# Editing a nanobody against FtsE

The target is FtsE, an ATP-binding cell division protein from Pseudomonadota. Its site spans helices and loops, mixing nonpolar patches with charged side chains, notably arginines.

Target sequence: MIQFKNVSLKYGTHAALKGVNFQLPRGSFTLLEGHSGAGKSSILRLLATFEQPSSGDILLGKSSIARLNRRERAHYRRSVGYTGMDVQLLQNSTCFDNVALPLRVVGLSESDIQSRVKAALARVGLSHTDRMLPSELSGGQQLRLQIARAVVNRPALVLADEPTAQLDDESAARVVGLLEEFNQAGVTVIVATHEAHRFNRITHRLKLGEGAVLPAPADLTHGGERETGVQTFSKDFLNKAYGA

Starting nanobody: QVQLQESGGGLVQPGGSLRLSCAASGFTLRTYTMSWVRQAPGEGREWVSYILAFDGGTYYADSVKGRFTIARDNVKNTLYLLMDSLKSDDTAVYYCARRVGGWGPWSEDDPDVVWGQGTQVTVSS

Predicted starting complex, target first:
């Protein structure tokens, strides 16, 4: 269970989030929707602990992540996979070394690193890229490389900020498929997007405007809690409508 | 020094109960995914249960679901496994394990696992 309890985030006079409240269950696939500046990236940055809330609290289960110290944040982030502008690819390192980095930080042996990085690259369809630089990849391949790096440590939570932006239809579909695979394996997935139509196997939807959660549309709610602004879809409905 | 020390194993009859403890030192238990893994005589290691770092979500192998409960005490920095309705098939050495990665059952390819010395559980009539 992820819970935002009256969370505000301010940058000087600008309020990026204004007393936000919501809950998302473990294993959910959630879209954060809204225009640029609506607060989507701020929610992801808070969940990744790249920011701390100005007020309110953020809970994972019964544990607060709102006020972690530097050492605790470093440990927490090992269980979080993030793709977006806050964690860019190292352009002067190979694809292998980009994916290996989280494993080296935790001190894995080189033989274990080689095995896990090769498996992660294969999973995202990049087996042939070990010695290439990120600049030699297409935009879609670079996004899949970011996904490989984000998941190589087997995170419990995957956060993706605009993962289909700037991608053609085929590349976007591959990225969506990967995120769905992780979610089907039980990983909690949260995507910030303005391209909601690309995502068909979601369990939850949260619409944001000007740093606040907007009410859920009445015509799309199945077993959800409309009063929280979170639109939910039952697992039985999703399995029947979109296939297992 | 990072250390895990298991205790609470023993001999019990089928249908009995045991509580295993794993005292952690040299690190904060809450910040890591923690697992119980067991090894029966002549067999490979088998994951039993794990509890997620921070979140505290609990997961169980199908063979123990409904009978075993994993718990952590963040004040005492101690992991527990409460075992009820024990069967002869539960006979094994039980290990406490600190894991680096977050989600999923323990596997042989998990990186940088810290193991305790193990505690023997024997279920026999």

Residues are numbered sequentially along each chain, not by an antibody scheme. All structures and binding outcomes here are computed predictions, not laboratory measurements. Each variant is made from, and compared with, the best design so far, called the reference.

## 1. What does Y32Q do in CDR1?

Y32Q is predicted to impair binding severely. In the reference, the binder's Tyr32 lies against the target's His75 and hydrogen-bonds to it, whereas the variant cannot be placed reliably. Glutamine can also form hydrogen bonds, so the missing aromatic ring is the likelier problem.

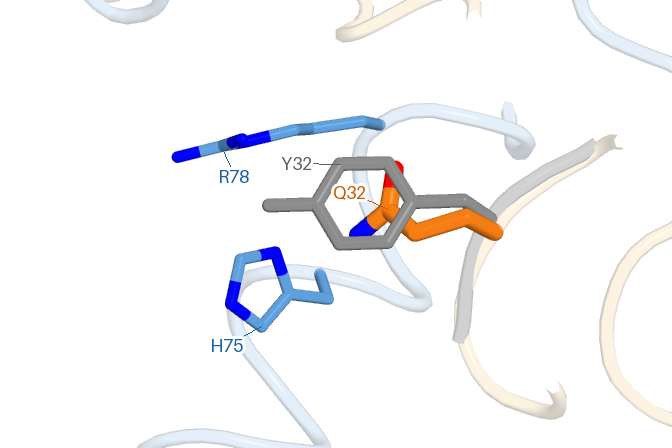
Y32Q is overlaid on the earlier pose, with the old side chain gray, the new one orange, and target His75 and Arg78 blue. Each close-up shows one of several predicted models, with close polar atoms joined by dashes; a bond that most other predictions lack is treated as absent in the text.

## 2. How does the neighboring edit T31S fare?

T31S is computed to be unfavorable. The binder's Thr31 also rests against target His75, and with serine the binding geometry becomes uncertain. Serine keeps the hydroxyl but lacks the methyl group, which may supply useful packing.

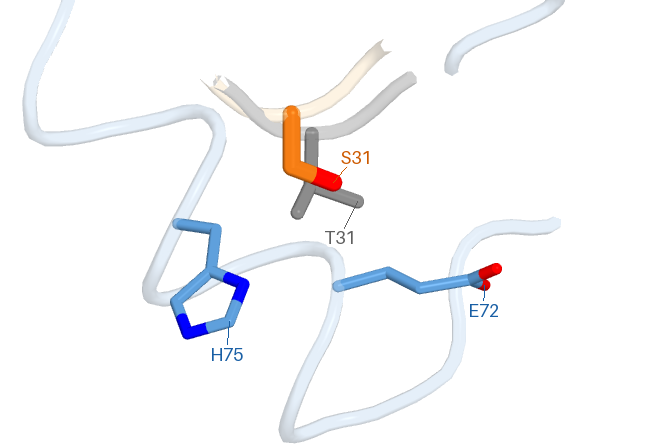
T31S is shown with target Glu72 and His75.

## 3. What happens with G102D in CDR3?

The calculation strongly disfavors G102D. The binder's Gly102 makes a backbone-to-backbone hydrogen bond with target Arg154, but the variant yields no dependable complex. Despite the nearby arginine, a short, charged side chain may lose too much contact with water here.

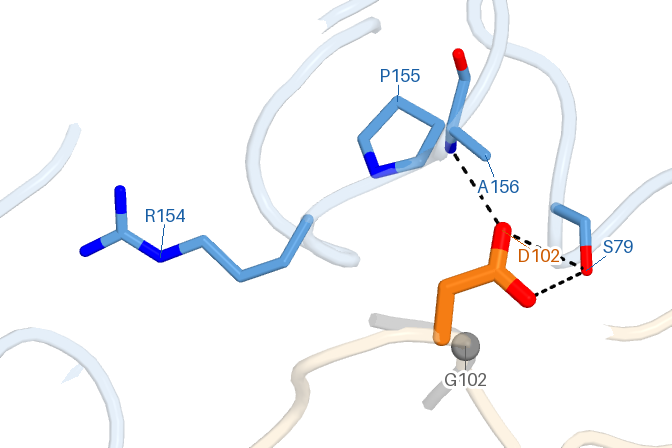
G102D appears beside target Ser79, Arg154, Pro155 and Ala156.

## 4. Does L52Y suit CDR2?

The L52Y variant is expected to be a much weaker binder. The binder's Leu52 meets target Ala156 in a nonpolar contact, and with tyrosine no convincing arrangement emerges. The longer, rigid side chain may not fit the space that leucine fills.

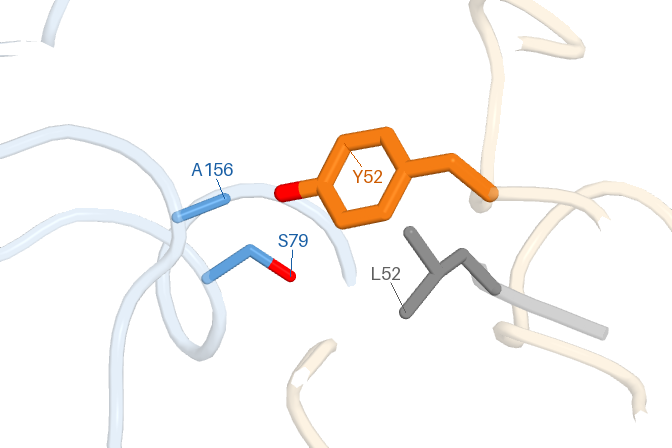
L52Y is drawn with target Ser79 and Ala156.

## 5. What follows from S107K in CDR3?

S107K is predicted to improve binding, and this variant becomes the reference. The binder's Ser107 only grazes target Arg154, whereas Lys107 lies against it, as does the binder's Trp103 now. Lysine and arginine are both positive, so the benefit may come from packing by lysine's flexible chain or from a small adjustment of the loop.

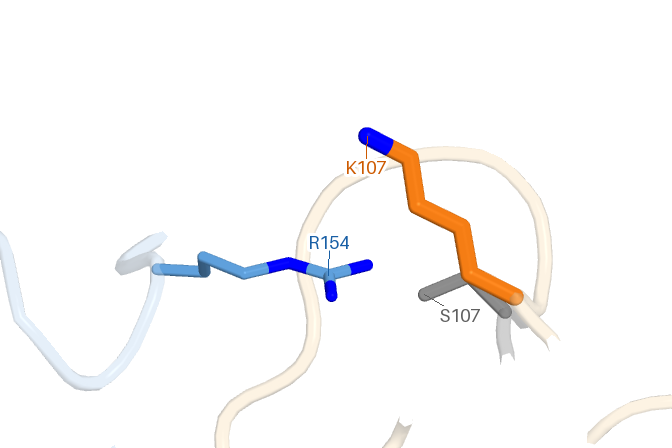
S107K is shown next to target Arg154.

## 6. How do Y50F+G102Y act together?

Y50F+G102Y is computed to be highly favorable, and both edits join S107K in the reference. In CDR2, neither Tyr50 nor Phe50 holds a consistent contact with the target. In CDR3, Gly102 of the previous reference only brushes target Asn153 and Arg154. Tyr102 sits against target Arg78, Ser79 and Pro155 and forms a backbone-to-backbone hydrogen bond with Arg154.

The nanobody also shifts, losing a backbone hydrogen bond between its Asp55 and target Arg26, along with the packing of its Trp103 against target Arg154. The broad tyrosine ring is a plausible source of the gain, but neither edit can be credited alone.

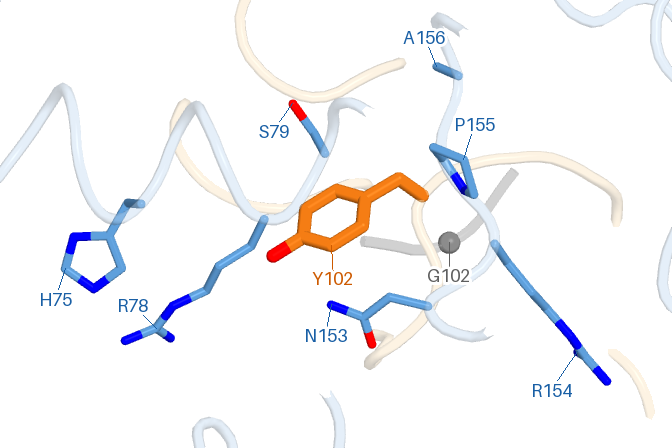
G102Y is shown among target residues including Arg78, Ser79, Arg154 and Pro155.

## 7. What is the effect of K107W?

K107W is strongly disfavored by the calculation. The binder's Lys107 sits near target Arg154 despite their like charges, while Trp107 finds no lasting partner. The binder's Arg99 also loses its proximity to that arginine, and its Asp110 loses a salt bridge to it. The bulky ring may rearrange CDR3 at a cost greater than any relief from repulsion.

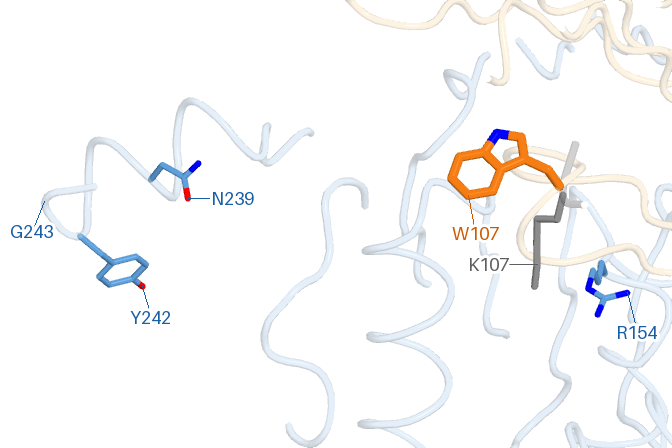
K107W appears with target Arg154, Asn239, Tyr242 and Gly243.

## 8. What does D112M change in CDR3?

A large loss of binding is predicted for D112M. The binder's Asp112 touches target Leu108, but Met112, although more hydrophobic, keeps no regular contact. The nanobody moves, and its Trp103 loses contact with target Ala156. A longer side chain here may disturb how the loop is seated.

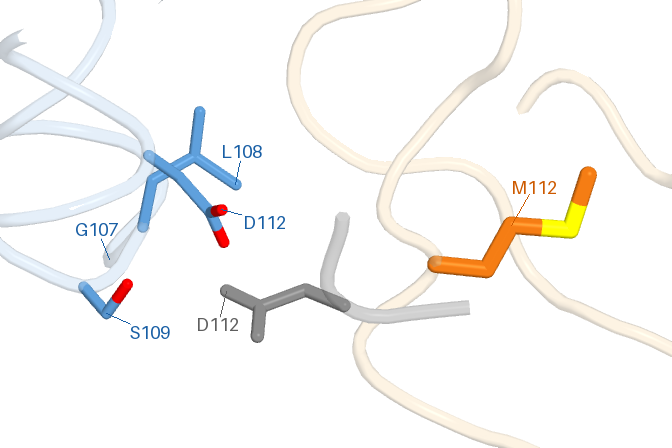
The binder's D112M is drawn with target Gly107, Leu108, Ser109 and Asp112.

## 9. How does W103L compare with the reference?

W103L is computed to be highly unfavorable. In CDR3, Trp103 spreads across target Ala156, Ala185, Gly186, Val187 and Tyr242, and hydrogen-bonds to the backbones of Arg154 and Ala185. The leucine variant has no trustworthy placement. Hydrophobicity alone seems insufficient, since leucine lacks both the breadth of the indole ring and its hydrogen-bond donor.

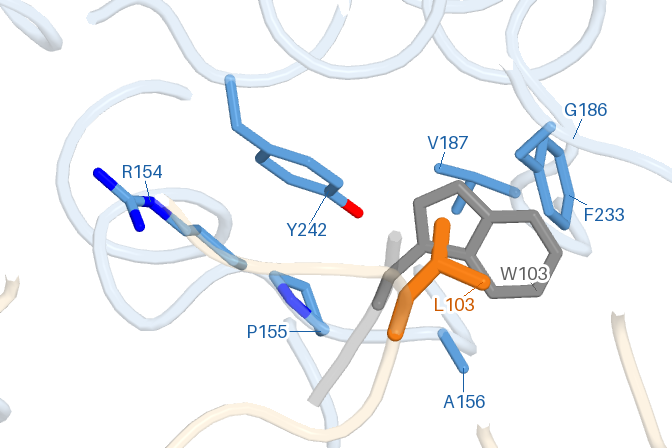
W103L is shown among target residues including Arg154, Ala156, Val187 and Tyr242.

## 10. What comes of Y102N+K107G?

Y102N+K107G is expected to give a far weaker binder. The edits remove the binder's ring from target Arg78, Ser79 and Pro155 and its lysine from beside target Arg154, and the resulting complex is poorly defined. Lost packing and a looser CDR3 could both contribute, but this variant cannot separate them.

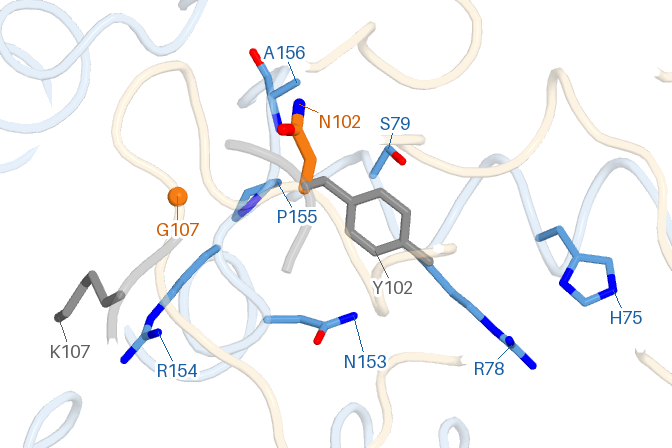
Y102N+K107G appears with target residues including Arg78, Ser79, Arg154 and Pro155.

## 11. How does CDR3 respond to G101E+W103S?

The calculation heavily disfavors G101E+W103S. In the reference, the binder's Gly101 skims target Asn153 and Arg154, while its Trp103 covers the patch around target Ala156 and Val187. The variant's position on FtsE is unresolved. Given W103L, losing tryptophan could be explanation enough, and the glutamate's share is unknown.

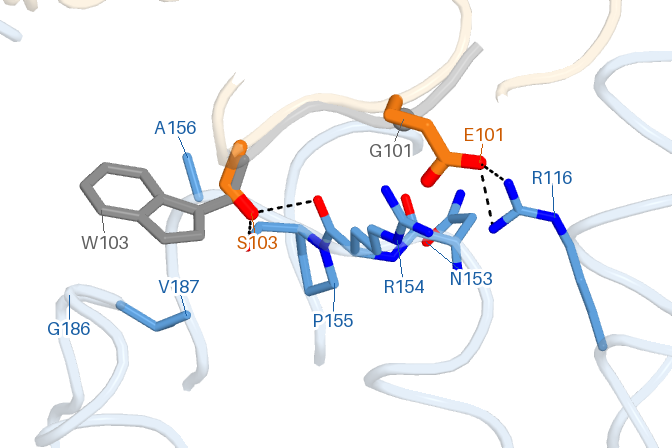
G101E+W103S is drawn with target residues including Asn153, Arg154, Ala156 and Val187.

## 12. Where does G56E+V100N lead?

G56E+V100N is predicted to impair binding greatly. Gly56 in CDR2 lightly touches target Arg26, and Val100 in CDR3 rests against target Leu108. No reliable complex is found after the edits. Asparagine may be too polar for the leucine, or glutamate may strain CDR2, and the two effects cannot be told apart.

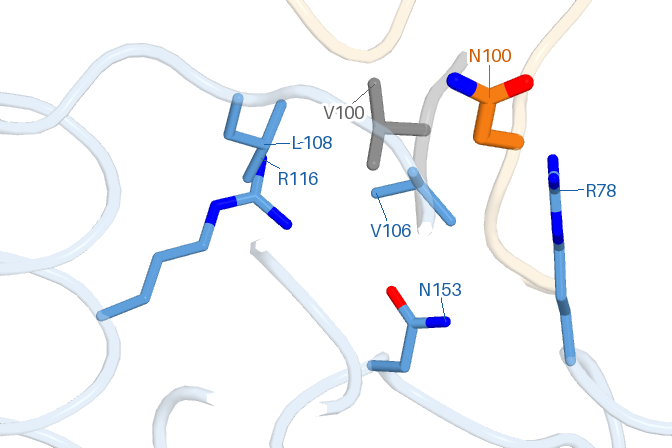
V100N is shown with target Arg78, Val106, Leu108, Arg116 and Asn153.

## 13. What does D112G do?

D112G is favored by the calculation and is carried into the reference. Where the binder's Asp112 leans on target Leu108, Gly112 makes only glancing contact with Leu108 and the target's own Asp112. These contacts do not explain the gain. One possibility is that glycine removes a negative charge near the target's aspartate without adding methionine's bulk.

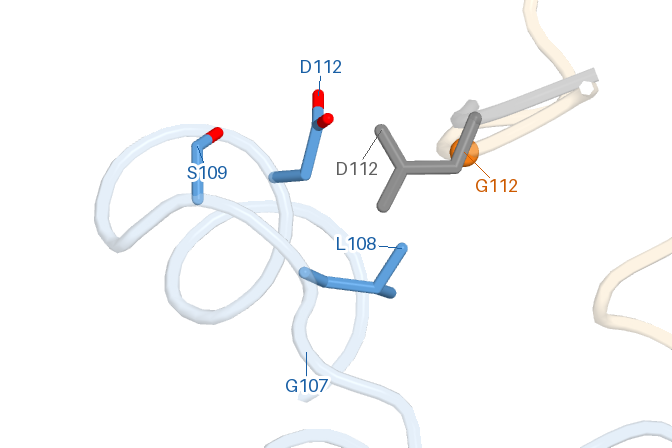
The binder's D112G appears beside target Gly107, Leu108, Ser109 and Asp112.

## 14. How does Y102N fare on its own?

Y102N is computed to be very unfavorable. The binder's Asn102 still touches target Ser79 and hydrogen-bonds to the backbone of Arg78. However, it lacks tyrosine's packing against target Arg78 and Pro155 and the backbone bond to Arg154. A new contact between the binder's Lys107 and target Leu238 does not compensate. As with aspartate, a short polar side chain seems poorly matched to this surface.

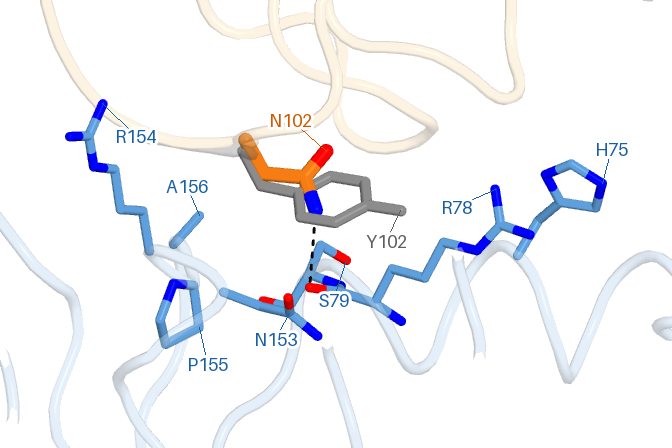
Y102N is drawn among target residues including Arg78, Ser79, Arg154 and Pro155.

## Which design comes out best?

Variant 13, carrying Y50F+G102Y+S107K+D112G, is the best overall. It is expected to be a much stronger binder than the starting nanobody, and its interface is modelled with confidence.

Final sequence: QVQLQESGGGLVQPGGSLRLSCAASGFTLRTYTMSWVRQAPGEGREWVSFILAFDGGTYYADSVKGRFTIARDNVKNTLYLLMDSLKSDDTAVYYCARRVGYWGPWKEDDPGVVWGQGTQVTVSS

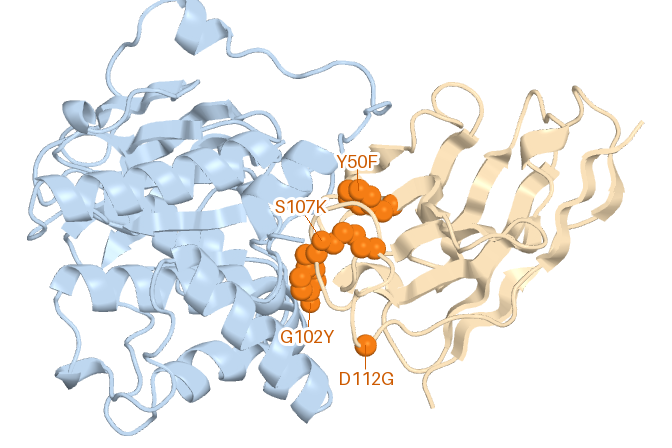
The final complex shows the target in pale blue and the binder in pale orange, with the side chains changed by Y50F+G102Y+S107K+D112G as orange spheres.

## What does FtsE want from a binder?

The predictions favor adjacent large aromatics in CDR3. Tyr102 covers target Arg78, Ser79 and Pro155, Trp103 covers the patch around target Ala156 and Val187, and both pair with the backbone of target Arg154. The predictions also favor keeping the binder's Thr31 and Tyr32 against target His75 and its Leu52 against target Ala156. Of the residues tried, flexible lysine does best at binder position 107 and small, neutral glycine at 112.

Other contacts in the final model are not tested individually. Salt bridges join the binder's Arg30 to target Glu72, its Asp55 to target Arg26, and its Asp110 to target Arg116 and Arg154. The binder's Phe54 meets target Leu68, His75 and Tyr76, and its Val100 meets target Val106 and Leu108. Its Trp47, Phe50 and Tyr59 gather around target Phe233.

The calculations argue against giving up the rings at binder positions 32, 102 and 103, trimming Thr31 to serine, or placing bulkier side chains at 52, 107 and 112.